Engineer: The target is a 2'-5' RNA ligase superfamily protein from the Terrabacteria group: MSVAIDGFTYGVYLRPDPLTCRAVVDFTDLLKKQFGIVSAAAFPPHATLAGAVPSDADEADLIDALDPVLRSAAPIAVHNSGIARHNIAVTFDVDKTISGAKNDAIKDLAVAVNSALEPFRGHGEGFRMKPFDADGFRAHLSLASHDLEETPHLRTEVEAFLRALPHTAPSDFIADTVTLFRFHSSDWTAKWWKDLRWWHLRSWTLGSTTEAPSQSN

The starting nanobody, numbered sequentially along its chain, is: QLQLVESGGGLVQPGGSLRLSCAASGFTFDIFDMAWVRQPHGKGLEYIATINLDGDRTWYSDSVKGRFTISRDNAKNTLYLQMNSLKPEDTAMYYCARLLIIDNDGFLDYKGQGTQVTVSS

Co-folded model of the target and the binder:
């Protein structure tokens, strides 16, 4: 028995550098062609800060809540540790710095973004989301995700295939862009990617000192 | 065939304890976060606890924190809920649920048939 979310959901994502974005697209395109694996490619390459937040709020209010967090945030140094497993997914692992310590810059930004969005989280009857789990947060760039659960016998082969692929993604990059997306799927169960629609609502450039328009003076 | 089968419910006095079990089959249990949700009669579903895939992190709603303990045994494909200090307000149908994890949030994608817990003096 499945429980589905009605209406729109929203996500806030850190955009990788252009070479990493290209590598993710190249990898996910090859997975589609070789294995029919498509769920990770359902929307643009990203590291999630806040995902699948159901909300009935005005989108202007979501943007207004995120704005002070994101305008004041610094660009983030990201280390790509390479191919790893994350729950059902195979990912580029970006959770740790080159020293092997947790990348607190990504985690702290995820905490701040989720805190800003929490007042707008939907509270519809029959559905309650657990609070954001900062201790469980693991930064990643998905390459193969939920549709691997339908073909679990392929998981090891998919991982080996991805590890063998050459790519030009740097092992270290600066992430300076965060994007708010709106999502709709007719079924947010294990096949949410089947008809996913997404809209790019707003991007922020991190490290910008541009002030928002206001009446001062 | 995916199944979640809850057991261990029953009638208990206020202040009593119960342990619920959920037998999982038809999917790879140890790669999913799991949850317990409940439905009081005539009301909607209420989220109560989550446990991550390897069992070392848990989260609880405020209504049960300190009284309930979620746990799992991945070798037996079983999820548990230890319920202590039960109150009449805990009376509900209790469901085991598999979570669909999208971007660090969890949604219920499947729940079992439930087991009734009744707390009555």
């Amino acid at each position: 028995m499945s429980v589905a979310i009605d209406g729109f959901t929203y996500g806030v994502y850190l955009r990788p550098d252009p070479l990493t974005c290209r590598a993710v697209v190249d990898f996910t395109d090859l997975l589609k062609k070789q294995f029919g694996i498509v769920s990770a490619a359902a929307f643009p390459p990203h590291a999630t800060l806040a995902g699948a937040v159901p909300s009935d709020a005005d989108e202007a209010d979501l943007i207004d809540a995120l704005d002070p967090v994101l305008r004041s945030a610094a660009p983030i140094a990201v280390h790509n540790s390479g191919i790893a497993r994350h729950n059902i997914a195979v990912t580029f692992d970006v959770d740790k710095t080159i020293s092997g310590a947790k990348n607190d810059a990504i985690k702290d930004l995820a905490v701040a973004v989720n805190s800003a969005l929490e007042p707008f989280r939907g509270h519809g009857e029959g559905f309650r989301m657990k609070p954001f789990d900062a201790d469980g947060f693991r930064a990643h760039l998905s390459l193969a995700s939920h549709d691997l659960e339908e073909t679990p016998h392929l998981r090891t082969e998919v991982e080996a295939f991805l590890r063998a692929l050459p790519h030009t993604a740097p092992s270290d990059f600066i992430a300076d862009t965060v994007t708010l997306f709106r999502f709709h799927s007719s079924d947010w169960t294990a096949k949410w990617w089947k008809d996913l629609r997404w809209w790019h609502l707003r991007s922020w450039t991190l490290g910008s000192t541009t002030e928002a328009p206001s009446q001062s003076n | 065939q995916l199944q979640l089968v809850e057991s261990g419910g029953g009638l208990v006095q206020p202040g009593g304890s119960l342990r619920l079990s959920c037998a999982a089959s038809g999917f790879t249990f140890d790669i999913f976060d799991m949850a317990w949700v409940r439905q009081p009669h005539g009301k909607g579903l209420e989220y109560i606890a989550t446990i991550n895939l390897d069992g070392d992190r848990t989260w609880y709603s405020d209504s049960v924190k300190g009284r309930f303990t979620i746990s799992r045994d991945n070798a037996k494909n079983t999820l548990y809920l230890q319920m202590n200090s039960l109150k009449p307000e805990d009376t509900a149908m209790y469901y085991c649920a598999r979570l669909l994890i999208i971007d660090n949030d969890g949604f219920l994608d499947y729940k079992g048939q439930g087991t009734q817990v009744t707390v009555s003096s």

Analyst: All structures and binding outcomes here are computational predictions, and none has been measured.

Engineer: What does W59F do? The binder's W59 rests against target K130 and P131.

Analyst: Predicted binding is about the same, so the starting sequence remains the baseline. F59 keeps target P131 and trades K130 for D133, suggesting that a smaller aromatic ring can serve in this setting.

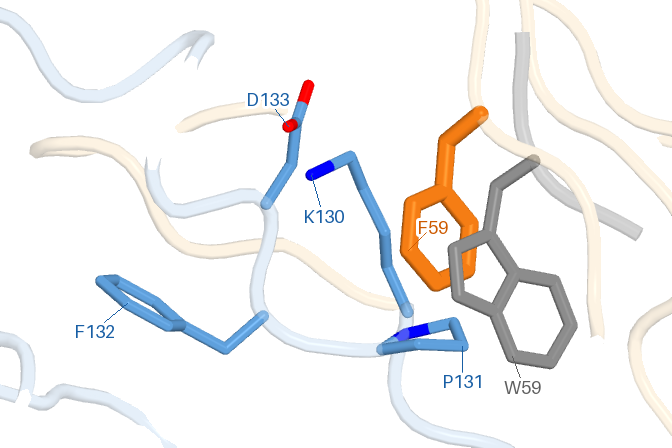
W59F, with the old side chain in gray, the new one in orange, and target K130, P131, F132 and D133 in blue. Here and below, any dashes link polar atoms that lie close in one sampled model; the text goes by what most predictions agree on, which may be fewer bonds.

Engineer: How about D105S+D109Y? Binder D105 forms a salt bridge with target R121, while D109 only grazes target M1, S2, V3 and T189.

Analyst: The modelled interface improves, and this design becomes the baseline. The pose shifts, with Y109 lying against target V3, F127 and M129, and S105 just brushing G51 and R121. Covering that hydrophobic patch may outweigh the lost salt bridge, though neither replacement can be credited alone.

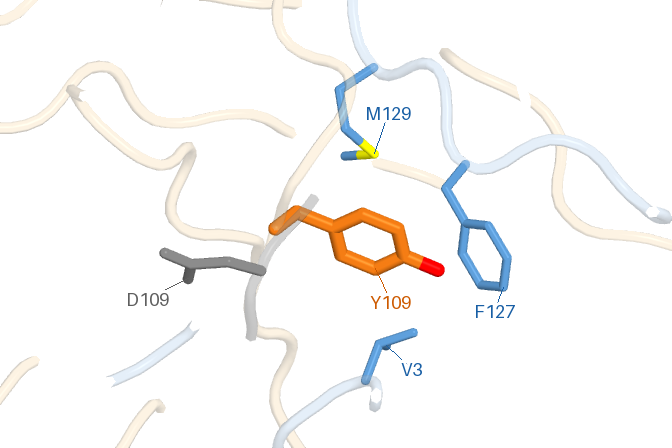
D109Y near target V3, F127 and M129, with the old binder laid onto the new pose.

Engineer: Binder R57 makes a salt bridge with target D133 and leans on D135. What happens with R57K?

Analyst: The prediction hardly moves, and the baseline stays. K57 gives up target D135 but still pairs with D133, so either positive side chain seems able to satisfy that carboxylate.

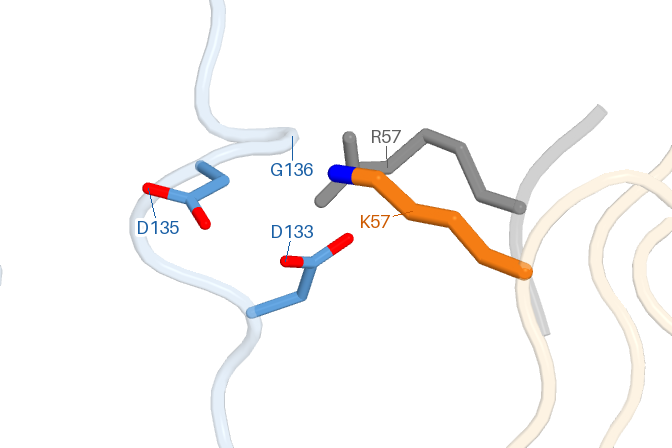
R57K beside target D133, D135 and G136.

Engineer: And R57G+I101R? It changes the same partner of target D133, along with binder I101, which only skims target H146.

Analyst: This design is predicted to bind more weakly and is set aside. In a shifted pose, G57 has no stable contact, while R101 hydrogen-bonds through its backbone to target H146. Glycine has no side chain to reach D133, a plausible cost, although the new arginine could also contribute.

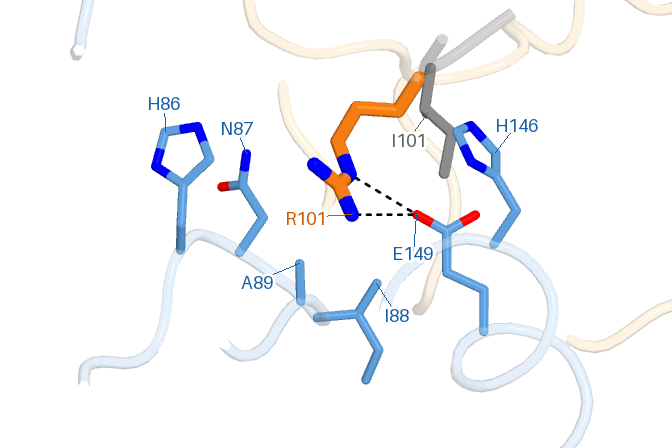
I101R among target H86, N87, I88, H146 and E149.

Engineer: What about S105I, where the binder's serine makes only glancing contact with target G51 and R121?

Analyst: Predicted binding stays level, so S105 remains. The pose moves, and I105 nestles against target F43, F183, W188 and W192, while binder T28 and I31 lose target E149. The new hydrophobic packing may simply offset what is lost elsewhere.

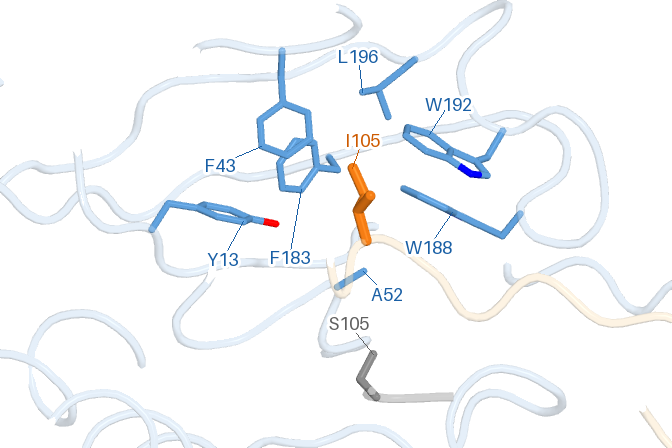
S105I near target F43, F183, W188 and W192, with the old binder laid onto the new pose.

Engineer: In the baseline, binder R57 and W59 both contact target D133, and R57 also meets D135. How does R57L+W59A fare?

Analyst: The modelled interface deteriorates sharply, and the baseline stands. No reliable pose emerges, so new contacts cannot be described. Removing a salt bridge and a broad aromatic surface together probably strips away an anchor, but their shares cannot be separated.

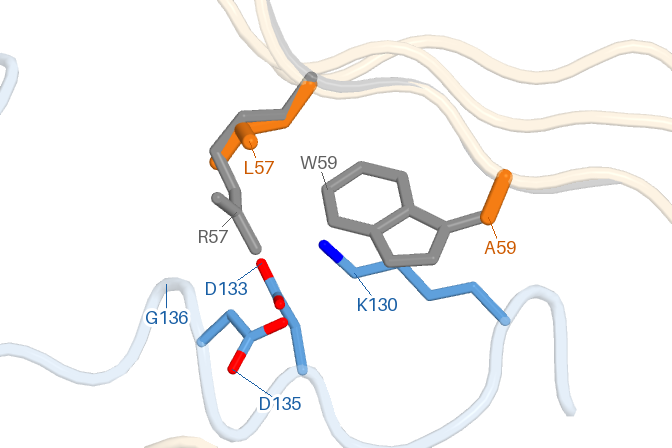
R57L+W59A near target K130, D133, D135 and G136, with the variant laid onto the earlier design's pose.

Engineer: What does I101H make of the binder's faint contact with target H146?

Analyst: There is little predicted difference, and I101 stays. H101 settles against target N87, while binder T28 loses target E149. This looks like an exchange of contacts with no net benefit.

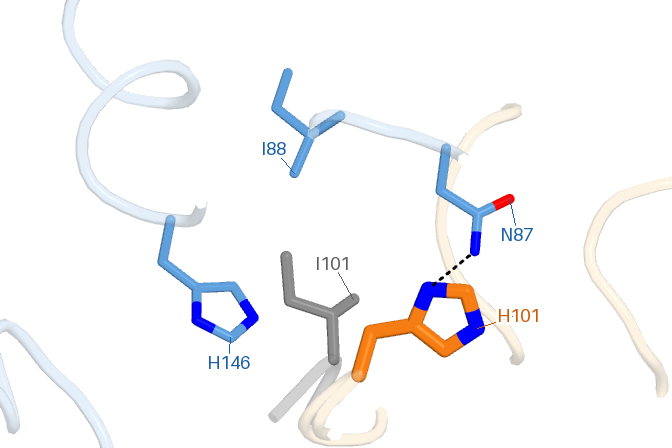
I101H beside target N87, I88 and H146.

Engineer: Consider L53M+R98L. Binder L53 sits against target N87, and R98 scarcely reaches target T189.

Analyst: The pair is predicted to bind more weakly, so neither is kept. Both new side chains lack a steady target partner. Flexible methionine may fit less well than branched leucine, or the arginine's charge may matter; this design cannot distinguish the two.

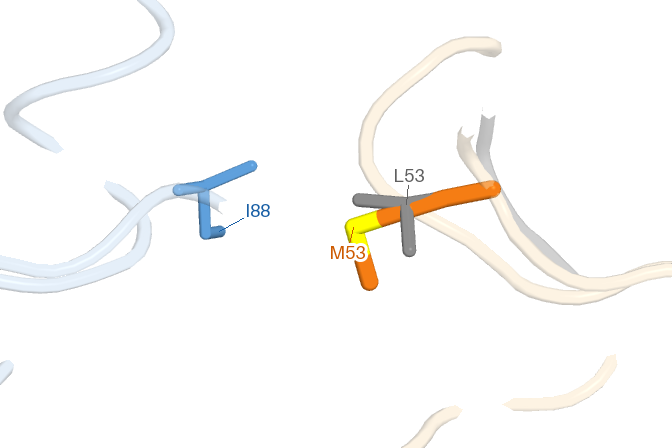
L53M near target I88, with the old binder laid onto the new pose.

Engineer: Binder F107 lies against target P54, R121 and R128. What follows from F107S?

Analyst: The modelled interface is about as good as before, and the baseline keeps F107. S107 still touches target P54 and hydrogen-bonds to R121 and the backbone of A52. In this pose, polar contacts apparently make up for the missing ring.

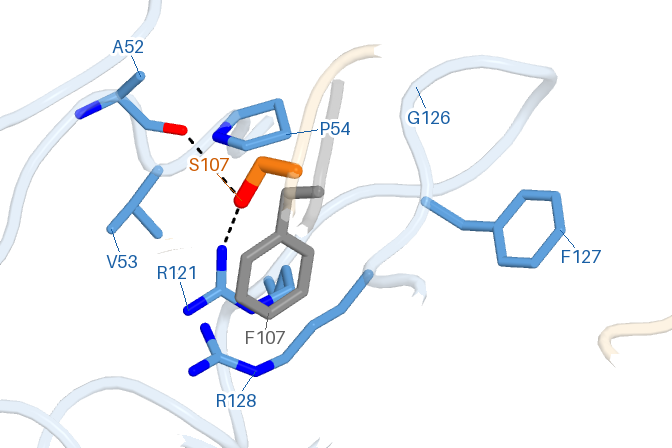
F107S among target A52, P54, R121 and R128.

Engineer: And F32Y, where the binder's phenylalanine rests on target E149?

Analyst: It is predicted to bind more tightly and joins D105S+D109Y in the baseline. Y32 preserves the packing and adds a hydrogen bond to target E149. The likely reason is that tyrosine keeps the ring's shape while offering a hydroxyl to the carboxylate.

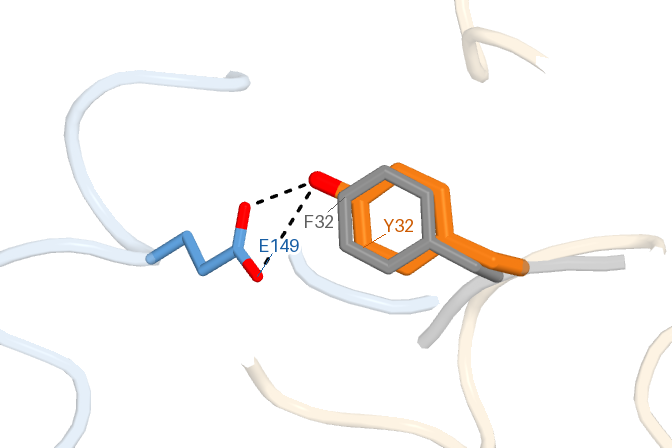
F32Y beside target E149.

Engineer: What about A35Y+W59F? Binder A35 just brushes target M129, and W59 now spans target K130, P131 and D133.

Analyst: The modelled interface deteriorates, leaving the baseline unchanged. Y35 reaches target M129 and K130, but F59 has no lasting contact, and binder D33 loses its salt bridge to K130. W59F alone is neutral in the starting design, so the bulky tyrosine may be disturbing this patch, though the different baseline leaves that uncertain.

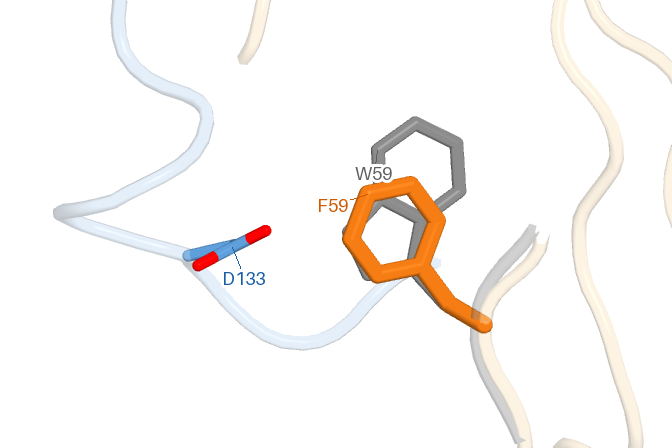
W59F near target D133, with the old binder laid onto the new pose.

Engineer: Binder R98 now hydrogen-bonds to the backbone of target T189, and L100 touches target W188. How does R98Q+L100I compare?

Analyst: Weaker binding is predicted, and the pair is dropped. Neither Q98 nor I100 holds a steady contact. Glutamine is shorter than arginine, and isoleucine branches closer to the backbone than leucine, so either may fail to reach this target loop.

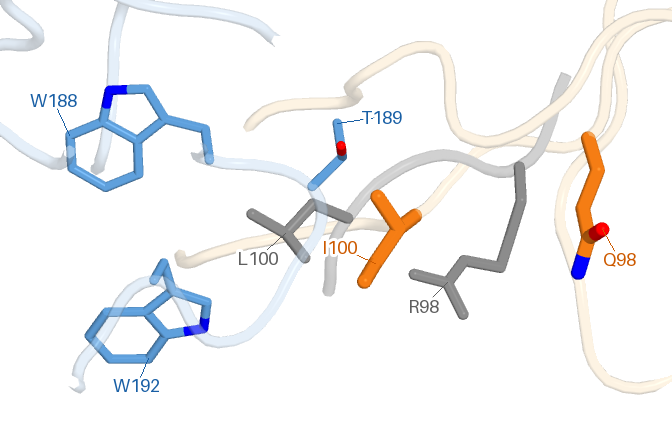
R98Q+L100I beside target W188, T189 and W192.

Engineer: What comes of R57H+Y109I? Binder R57 has its salt bridge to target D133, while Y109 now only grazes target V3 and T189.

Analyst: The modelled interface improves, making this the baseline. In a shifted pose, H57 hydrogen-bonds to target D133 and touches D135 and G136. I109 forms a backbone-to-backbone hydrogen bond with target V3 and fits against I5 and T189. The new seating seems to outweigh losses that include binder Y32's hydrogen bond to target E149, but this design alone cannot apportion the gain.

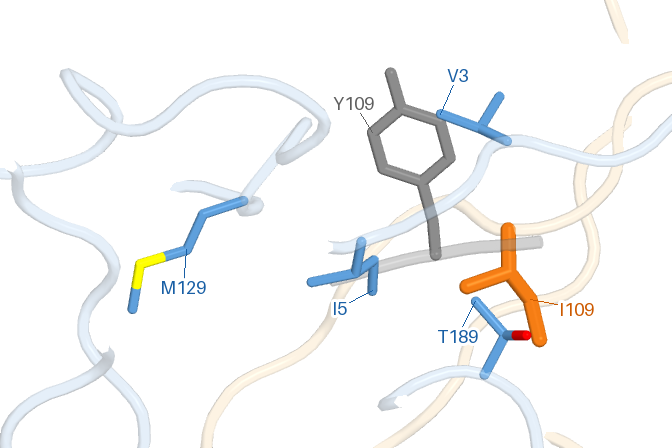
Y109I among target V3, I5, M129 and T189.

Engineer: Suppose I109Y restores the tyrosine, in place of the binder isoleucine that meets target V3, I5 and T189?

Analyst: That design is predicted to bind far more weakly, so I109 stays. Y109 makes only marginal contact with target S2 and T189, and the backbone bond to V3 disappears. This isolates position 109 as important alongside H57. Tyrosine is accommodated in an earlier pose, but this one probably needs a more compact side chain to let the backbones meet.

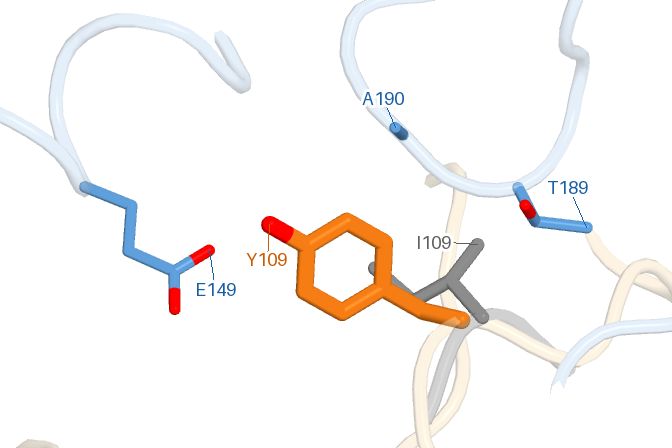
I109Y near target E149, T189 and A190, with the old binder laid onto the new pose.

Engineer: What about F107I+L108Y? Binder F107 now contacts target I5, A52, P54, F127 and M129, and L108 shares a backbone hydrogen bond with target R128.

Analyst: The modelled interface deteriorates greatly, and the baseline holds. I107 retains only target I5, while Y108 merely skims V3 and R128. Binder D103 also loses its hydrogen bond to target Y13, suggesting that the disturbance spreads along the binder's loop.

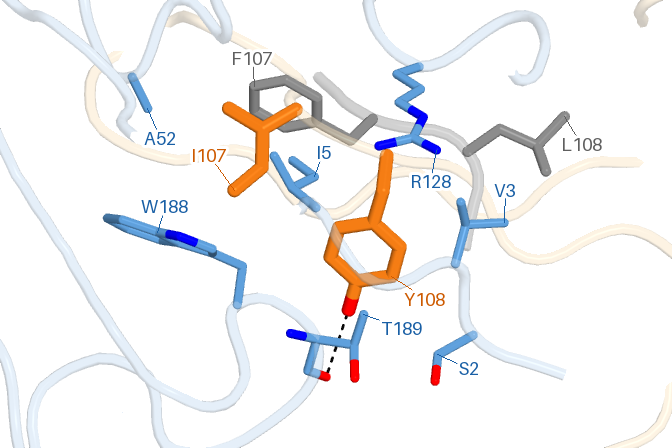
F107I+L108Y among target V3, I5, A52 and R128.

Engineer: And F107I alone, changing the ring in that same hydrophobic pocket of the target while keeping binder L108?

Analyst: It is predicted to bind more weakly than the baseline and is not kept. The drop is smaller than the pair's, implying that L108Y adds harm there. I107 again reaches only target I5. Serine's tolerance at this position comes with an earlier pose and compensating hydrogen bonds; isoleucine's side chain cannot make those and apparently lacks the ring's reach.

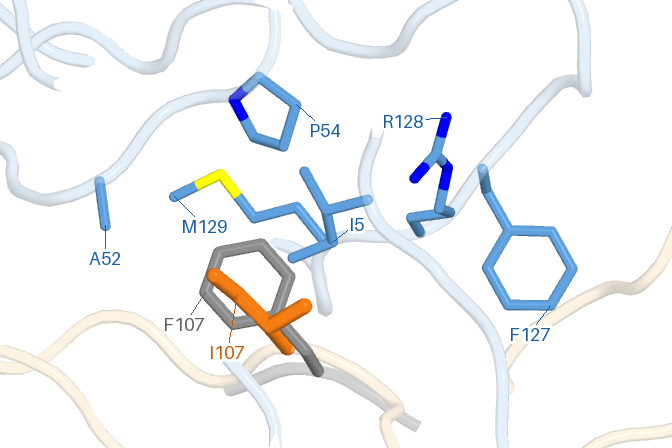
F107I among target I5, A52, P54, F127 and M129.

Engineer: Binder H57 hydrogen-bonds to target D133 and lies against D135 and G136. What does H57Y do?

Analyst: Tighter binding is predicted, and Y57 enters the baseline. It hydrogen-bonds to both target D133 and the backbone of G136, and rests against both residues. Nearby, binder T50 and W59 gain contact with target K130. The longer, hydroxyl-tipped side chain probably spans this polar patch better than histidine.

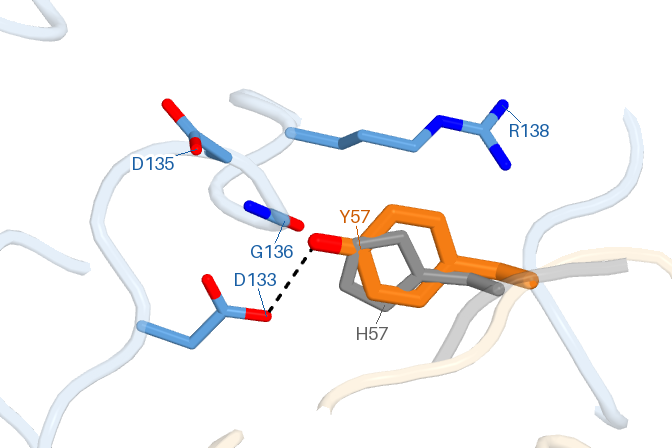
H57Y beside target D133, D135, G136 and R138.

Engineer: How about G106Y? The binder's glycine makes a backbone-to-backbone hydrogen bond with target K130.

Analyst: Predicted binding is essentially unchanged, so G106 remains. Y106 keeps that bond and adds packing against target K130. The position appears to work mainly through its backbone, with room for a side chain but little reward for one.

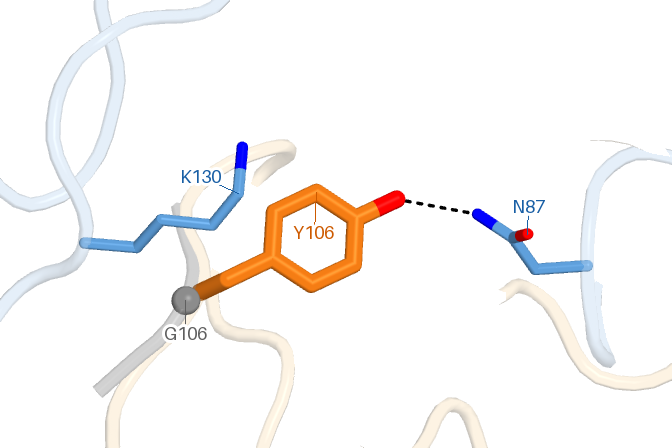
G106Y beside target N87 and K130.

Engineer: Which design is best overall?

Analyst: The one carrying F32Y+R57Y+D105S+D109I relative to the start. It is predicted to bind far more tightly than the starting nanobody, with a confidently modelled interface: QLQLVESGGGLVQPGGSLRLSCAASGFTFDIYDMAWVRQPHGKGLEYIATINLDGDYTWYSDSVKGRFTISRDNAKNTLYLQMNSLKPEDTAMYYCARLLIIDNSGFLIYKGQGTQVTVSS

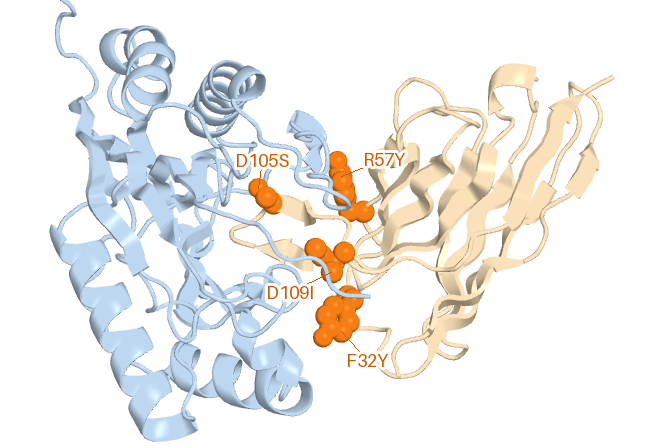
The whole final complex, with the target in pale blue, the binder in pale orange, and side chains that differ from the start as orange spheres.

Engineer: What does this target want from a binder?

Analyst: The predictions favor a polar partner for target D133 at binder position 57, with tyrosine the best of those tried. Beside it, the binder's aromatic Y47 and W59 cover the target loop from R128 to D133.

In the binder's long loop, they favor phenylalanine at 107 for the hydrophobic pocket around target A52, P54 and F127, and compact isoleucine at 109 near target T189. Binder I102 lies against target W188 and W192, D103 hydrogen-bonds to target Y13 and T48, and S105 to the backbone of target G51. The backbones of binder G106 and L108 pair with target K130 and R128. Tyrosine at binder position 32 helps in an earlier pose, although its bond to target E149 is absent from the final model.

The predictions argue against isoleucine at binder position 107, especially with tyrosine at 108, and against tyrosine at 109 in the later pose. They also disfavor the pairs that leave target D133 without its polar partner, replace binder R98, or combine bulk at 35 with a smaller ring at 59. Added contacts often bring no predicted gain, so each is best weighed against what the rest of the interface loses.